Interviewer: The target is the phosphohistidine phosphatase SixA from a Gammaproteobacteria bacterium: MRLYLMRHGEAEPGLDYDANRALTARGHANNLAVARQWRTRITHMPIAFCSPYLRAQQTAADLRSIIPELEFNSSDWLVHSAAIAAVFSQLSAASEKQVVAMADASISSDVNAIAAQDILLVGHNPLLSQVWNDLLDGDGQHRFGLSTSHLVSIDAAVPASACGSFVYTISP

The starting design is a 66-residue minibinder: MSLPQEQLAHVQRMKGLVAKMQAKAELIESDGKRKKRLKQLKKMEDRLNKSEEKLKGKVAKEEAAQ

Structure prediction before any mutation:
């Protein structure tokens, strides 16, 4: 599976727990620049999840303005204060659903209808940076910081600790 | 409880599902379709085995540190 992690764009000054902080004009412009670059690299449309916080929702809307095929699921497990274990539990559930769908198609003779399901997460730091580092190295400590509007692509058989391989990043 | 223990359990469930898919794939009548499907499932099994090995190492390391 391919997993994409994107931090929301630059937001107006304020506190991290303020769910109503809006993106700056630069935040919107950076999101659009990333979306235009990323659009050319998508091979399969991912299922998308985003934090219910305004700045993440606005980032999702900016992505959809360039890639209207994206369908976002507003997800409380991606809010600023969410636990890394909750993120991995949700990714595991989505990954299992994909394998179950493949198993059902193997029962039917029409196995060519199976589509690989990739996943996009739009959310906040430090949570998304912790997820990224844990997928690559498995200790959950920050070694790489995901900047606002940046997207990272990770390949994994399962979305689990130390089971990911870096593919690329996109910066505005 | 621990994140690596949950992830290991997840990998083990995924291996069980792949094993079911391999058994069903053996029943595909077309030799070409059967061979293609079994090759895909073998690649997935190999990736899951590698992930399981890494996660078993993490669980053992965390248990030793407790």
């Amino acid at each position: 599976m391919r997993l994409y992690l994107m931090r929301h764009g630059e937001a107006e000054p304020g506190l991290d727990y303020d769910a109503n902080r809006a993106l700056t004009a630069r935040g919107h412009a950076n999101n659009l620049a990333v979306a235009r670059q990323w659009r050319t690299r998508i091979t399969h449309m991912p299922i998308a999840f985003c934090s219910p916080y305004l700045r993440a929702q606005q980032t999702a809307a900016d992505l959809r303005s360039i890639i209207p095929e994206l369908e976002f699921n507003s997800s409380d497990w991606l809010v600023h204060s969410a636990a890394i274990a909750a993120v991995f539990s949700q990714l595991s559930a989505a990954s299992e659903k994909q394998v179950v769908a493949m198993a059902d198609a193997s029962i039917s003779s029409d196995v060519n209808a199976i589509a690989a399901q990739d996943i996009l997460l739009v959310g906040h730091n430090p949570l998304l940076s912790q997820v990224w580092n844990d997928l690559l190295d498995g200790d959950g400590q920050h070694r790489f910081g995901l900047s606002t509007s940046h997207l990272v692509s990770i390949d994994a058989a399962v979305p689990a600790s130390a089971c990911g391989s870096f593919v690329y990043t996109i910066s505005p | 409880m621990s994140l690596p223990q949950e992830q290991l359990a997840h990998v083990q469930r995924m291996k069980g599902l792949v094993a079911k898919m391999q058994a069903k794939a053996e029943l595909i009548e077309s030799d070409g379709k059967r061979k293609k499907r079994l090759k895909q499932l073998k690649k997935m099994e190999d990736r899951l085995n590698k992930s399981e090995e890494k996660l078993k190492g993490k669980v053992a390391k965390e248990e030793a540190a407790q």

Where does it sit?

Designer: Its two helices lie against a helical stretch of the target, around Ala85 to Ala103, and a loop spanning Ala157 to Cys163. All structures and binding outcomes here are computed predictions, not measurements.

Interviewer: What happens on changing the binder's methionine 21 to leucine?

Designer: Met21, in the first helix, rests against target Met102 and Ala103. The change is predicted to be tolerated but isn't kept. Leucine retains only Ala103, while binder Ile28 picks up target Ile107, perhaps compensating.

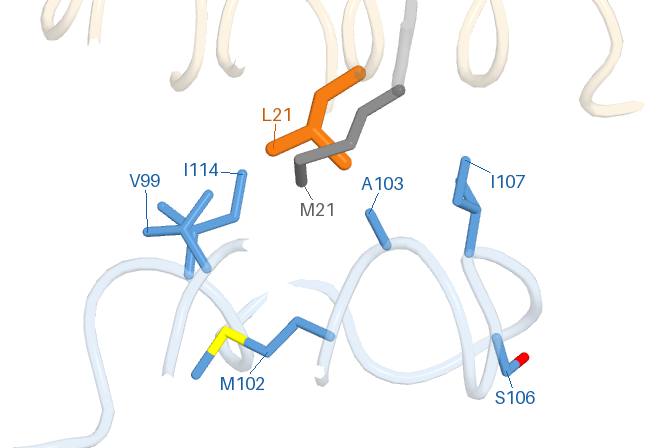
Methionine 21 to leucine near target Met102 and Ala103, with the old side chain gray, the new one orange and target residues blue. The close-ups each come from a single predicted structure, whose polar contacts are dashed; the text goes by what most predictions agree on, which may be fewer bonds.

Interviewer: And leucine 55 to alanine?

Designer: Leu55, in the second helix, touches target Ala160 and Cys163. This variant ranks worse. It has no reliable placement, but alanine may be too short to reach that loop.

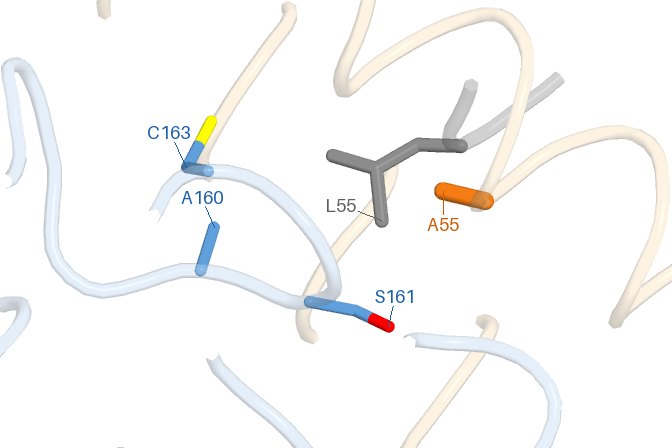
Leucine 55 to alanine, near target Ala160 and Cys163.

Interviewer: What about aspartate 31 to asparagine with lysine 54 to isoleucine?

Designer: Asp31 has no steady target contact; Lys54 lies against target Ala162 and hydrogen-bonds to its backbone. The modelled interface improves, making this the parent sequence. Asn31 remains unengaged, and Ile54 still touches Ala162. Nonpolar packing may suit that spot, though either change could be responsible.

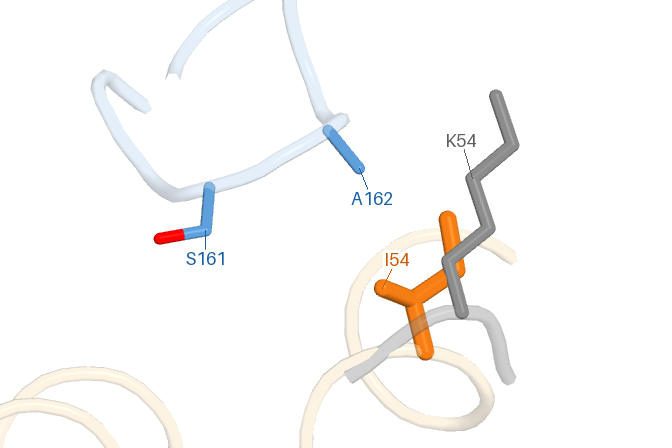
Lysine 54 to isoleucine, beside target Ser161 and Ala162.

Interviewer: Isoleucine 54 to valine with leucine 55 to alanine?

Designer: They touch target Ala162 and Ala160, respectively. The pair comes out far behind in the prediction. No dependable pose emerges; trimming both probably removes too much nonpolar surface.

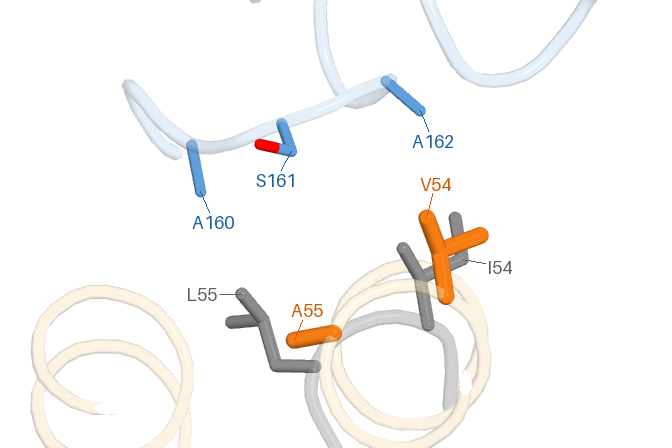
Isoleucine 54 to valine and leucine 55 to alanine, near target Ala160 and Ala162.

Interviewer: How about glutamine 7 to glutamate with leucine 17 to phenylalanine?

Designer: Gln7 meets target Ala160, and Leu17 meets target Val99 and Val100. The variant ranks about level, so the parent sequence stays. The binder shifts: Phe17 also reaches target Glu96, but Glu7 approaches the target's like-charged Asp134, and binder Arg47 loses its salt bridge to target Asp155. Gains and losses may cancel.

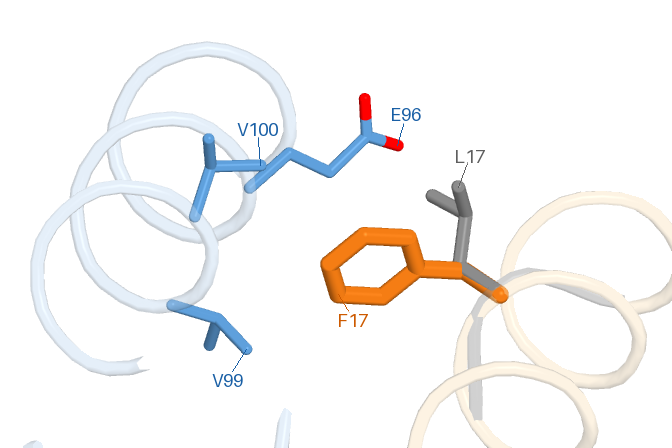
Leucine 17 to phenylalanine near target Glu96, Val99 and Val100, with the old binder laid onto the new pose.

Interviewer: Leucine 55 to phenylalanine with lysine 58 to alanine?

Designer: Leu55 touches target Ala160; Lys58 touches target Ser161 and hydrogen-bonds to the backbone of target Gly138. This is a much poorer predicted binder, with no trustworthy placement. The ring may crowd the loop, though losing lysine could contribute.

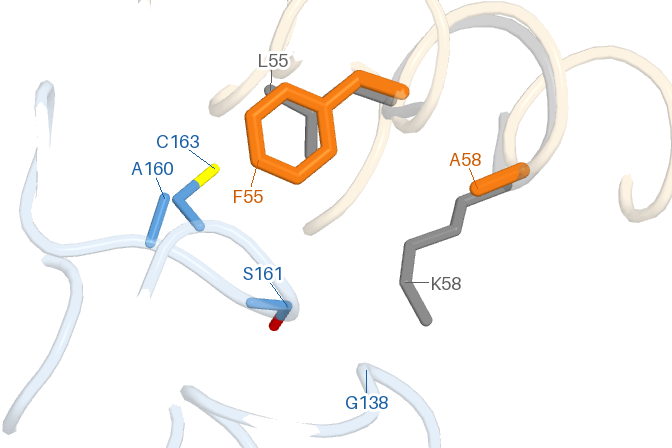
Leucine 55 to phenylalanine and lysine 58 to alanine, near target Gly138, Ala160 and Ser161.

Interviewer: What does valine 11 to isoleucine do?

Designer: Val11, in the first helix, sits against target Val158. The modelled interface deteriorates. Ile11 keeps that contact, but binder Arg47 and Lys58 lose target Asp155 and Ser161, respectively, suggesting that the extra bulk displaces the second helix.

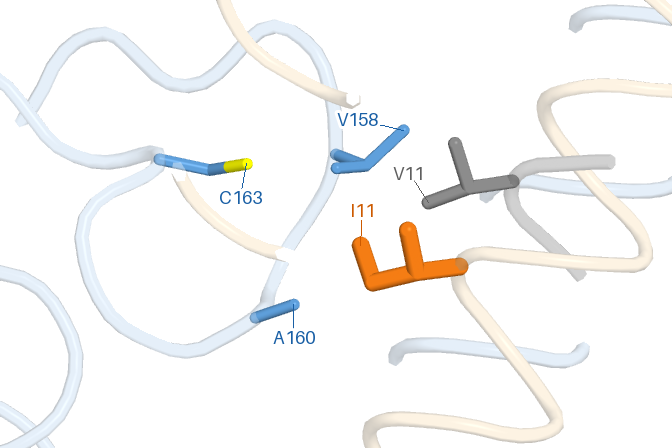
Valine 11 to isoleucine, near target Val158, Ala160 and Cys163.

Interviewer: And valine 11 to alanine?

Designer: Starting from that same contact with target Val158, this variant comes out far ahead in the prediction and becomes the parent sequence. Ala11 only grazes Val158. The contacts don't explain the gain, but a smaller side chain may let the helix settle more comfortably.

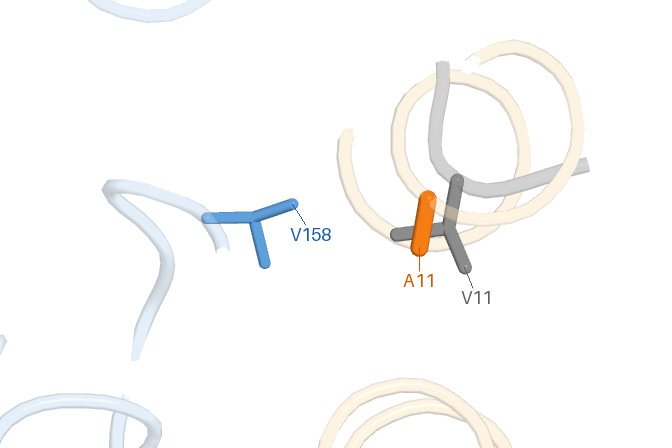
Valine 11 to alanine, beside target Val158.

Interviewer: Methionine 14 to glutamine with glutamine 40 to glutamate?

Designer: Met14 lies against target Glu96 and Val99, and Gln40 against target Ile114. Together the changes are predicted to be very damaging. Gln14 just brushes target Val158, Glu40 disengages, and binder Gln7 and His10 lose hydrogen bonds, although His10 gains another. A polar amide may substitute poorly for methionine's greasy chain, but its effect isn't isolated.

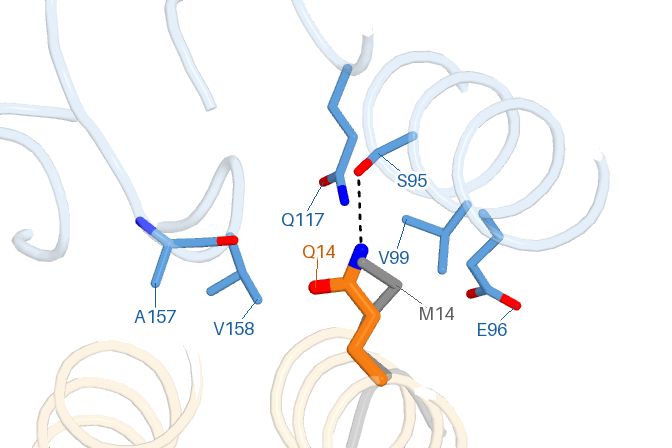
Methionine 14 to glutamine, near target Glu96, Val99 and Val158.

Interviewer: What about arginine 37 to glutamate?

Designer: Arg37 skims target Val111 and Ala113. The ranking hardly moves, and the change is not retained. Glu37 touches target Ile114; charge seems unimportant beside these nonpolar residues.

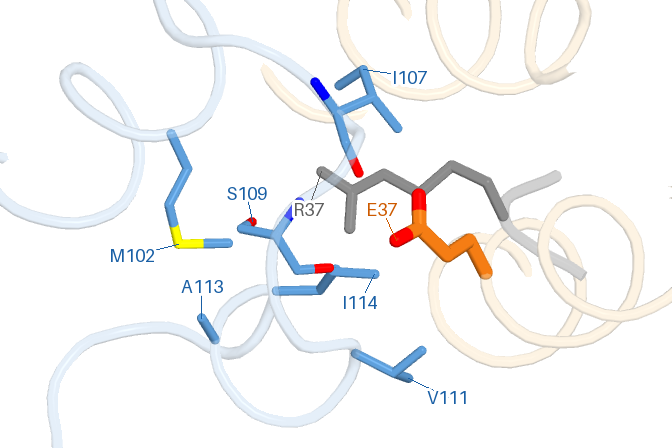
Arginine 37 to glutamate, near target Val111, Ala113 and Ile114.

Interviewer: Glutamine 7 to arginine?

Designer: Gln7 touches target Ala160 and hydrogen-bonds to both backbone and side chain of target Ser161. The variant ranks far worse and cannot be placed reliably. Arginine is longer, charged and lacks glutamine's acceptor oxygen, so it probably cannot reproduce those bonds.

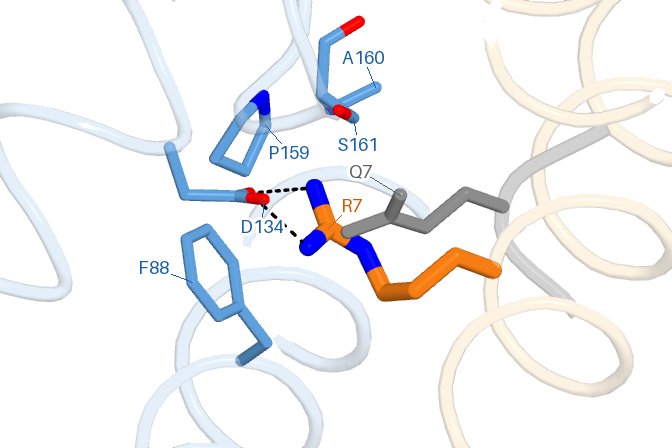
Glutamine 7 to arginine, near target Ala160 and Ser161.

Interviewer: Lysine 36 to glutamine with lysine 58 to glutamine?

Designer: Lys36 has no consistent partner, and Lys58 leans on target Ser161. The pair is predicted to be tolerated, leaving the parent sequence unchanged. Gln36 reaches target Val111 and Gln58 hydrogen-bonds to Ser161's backbone, perhaps merely replacing a bond to water.

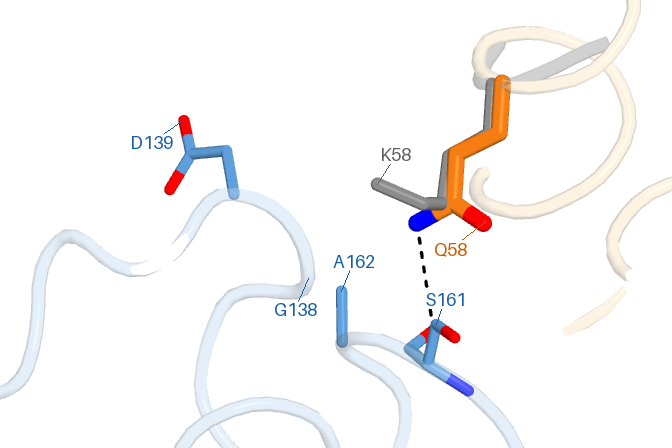
Lysine 58 to glutamine, near target Gly138 and Ser161.

Interviewer: And lysine 50 to glutamate with lysine 58 to leucine?

Designer: Lys50 makes no lasting target contact, while Lys58 meets target Ser161. This is a better predicted binder, and both changes carry forward. Glu50 stays unengaged and Leu58 still meets Ser161, so contacts offer no explanation. Reduced positive charge or leucine's packing might help.

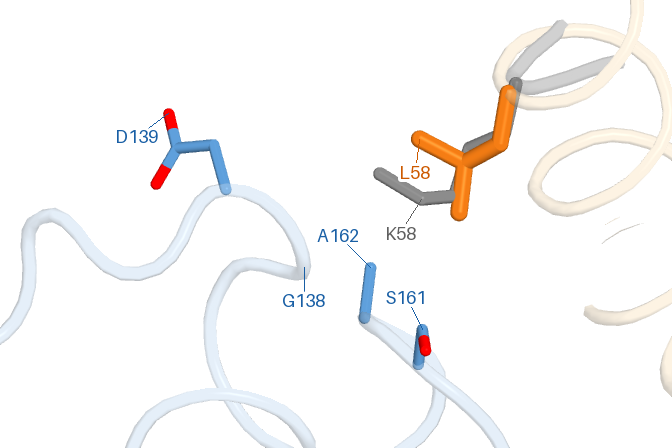
Lysine 58 to leucine, near target Ser161 and Ala162.

Interviewer: Methionine 44 to lysine with serine 51 to methionine?

Designer: Met44 lightly brushes target Gln117, and Ser51 sits against target Cys163. The modelled interface deteriorates sharply, leaving the pose uncertain. Methionine may not fit where serine did, or the new charge may be unwelcome.

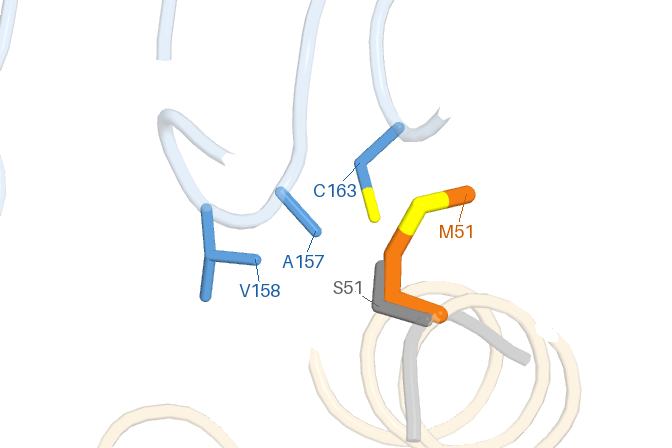
Serine 51 to methionine, near target Ala157, Val158 and Cys163.

Interviewer: What about leucine 55 to tyrosine?

Designer: Leu55 nestles against target Ala160 and Cys163. Tyrosine comes out far behind in the prediction, without a convincing pose. Alongside the alanine and phenylalanine variants, that suggests a space suited to a medium-sized aliphatic side chain.

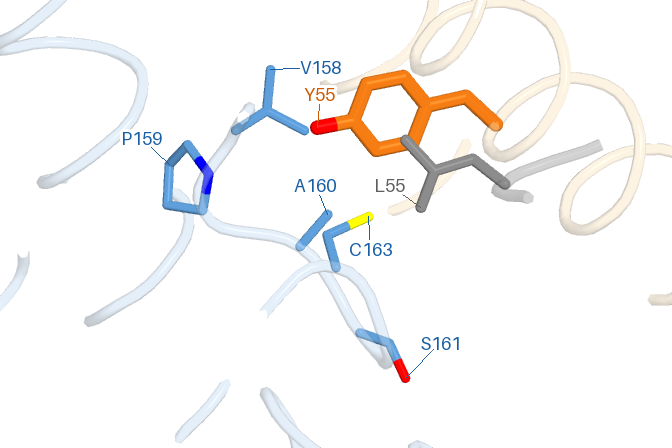
Leucine 55 to tyrosine, near target Ala160 and Cys163.

Interviewer: Lysine 24 to leucine with leucine 27 to tyrosine?

Designer: Late in the first helix, Lys24 hydrogen-bonds to the backbone of target Ala103, and Leu27 touches target Ile107. The variant ranks far worse, and its placement is unresolved. Leucine's side chain cannot donate that bond, and tyrosine may be too bulky; either could matter.

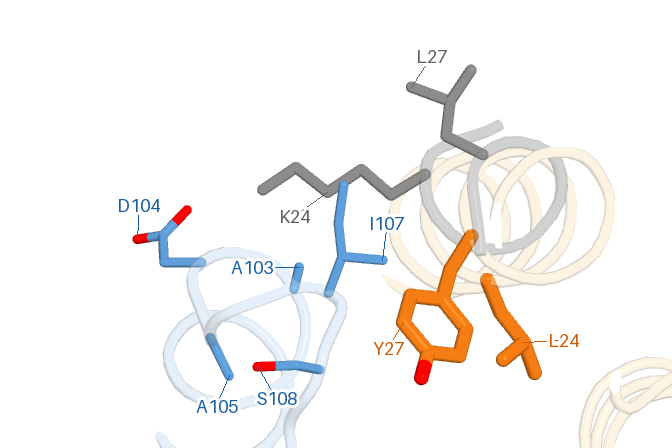
Lysine 24 to leucine and leucine 27 to tyrosine near target Ala103 and Ile107, with the variant laid onto the earlier design's pose.

Interviewer: Arginine 13 to asparagine with lysine 24 to glutamine?

Designer: Arg13 forms a salt bridge with target Glu96, and Lys24 bonds to target Ala103. The result is a poorer predicted binder. Asn13 scarcely reaches Glu96, Gln24 hydrogen-bonds to target Ser106, and binder Lys20 pairs with target Asp104. These new interactions apparently fail to replace the old ones.

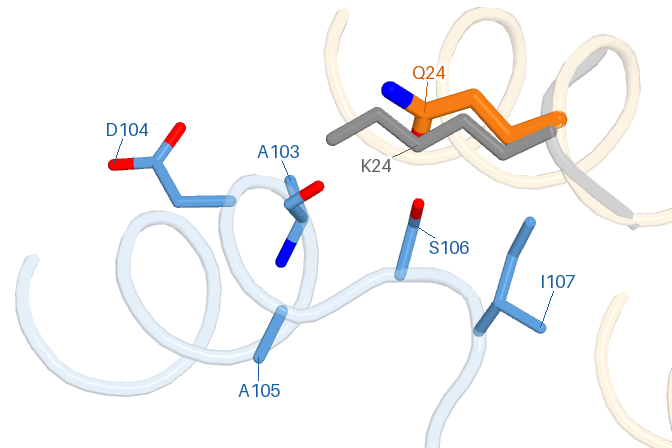
Lysine 24 to glutamine, near target Ala103, Asp104 and Ser106.

Interviewer: Which design is best overall?

Designer: The one carrying valine 11 to alanine, aspartate 31 to asparagine, lysine 50 to glutamate, lysine 54 to isoleucine and lysine 58 to leucine. It ranks far better than the start, with a confidently predicted interface: MSLPQEQLAHAQRMKGLVAKMQAKAELIESNGKRKKRLKQLKKMEDRLNESEEILKGLVAKEEAAQ

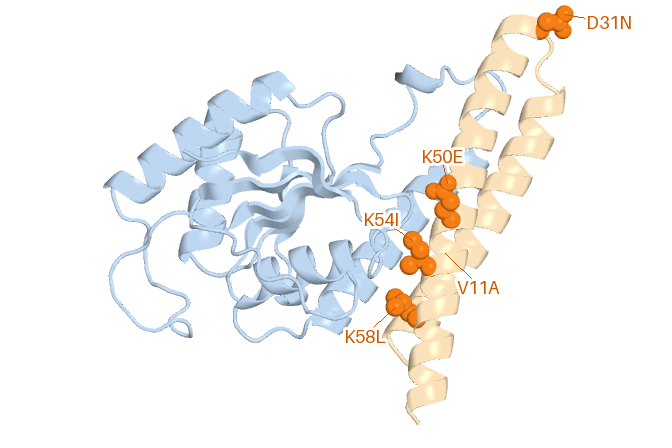
The final complex, with the target pale blue, the binder pale orange and side chains that differ from the start as orange spheres.

Interviewer: So what does this target want from a binder?

Designer: The predictions favor careful sizing against the target's Ala157 to Cys163 loop. On the binder, that means small Ala11, medium-sized Leu55, hydrogen-bonding Gln7 and probably a small residue at 51. Aliphatic side chains suit 54 and 58, though each arrived with another change.

Along the target's helical stretch, the favored design keeps nonpolar Leu3, Met14, Leu17 and Met21. Its His10 and Arg13 engage target Glu96, its Lys24 bonds to target Ala103, and elsewhere its Arg47 pairs with target Asp155.

The predictions disfavor extra bulk at binder position 11, arginine at 7, and alanine or aromatic rings at 55. Paired changes also caution, less conclusively, against making 14 polar, enlarging 51, or replacing Arg13 and Lys24.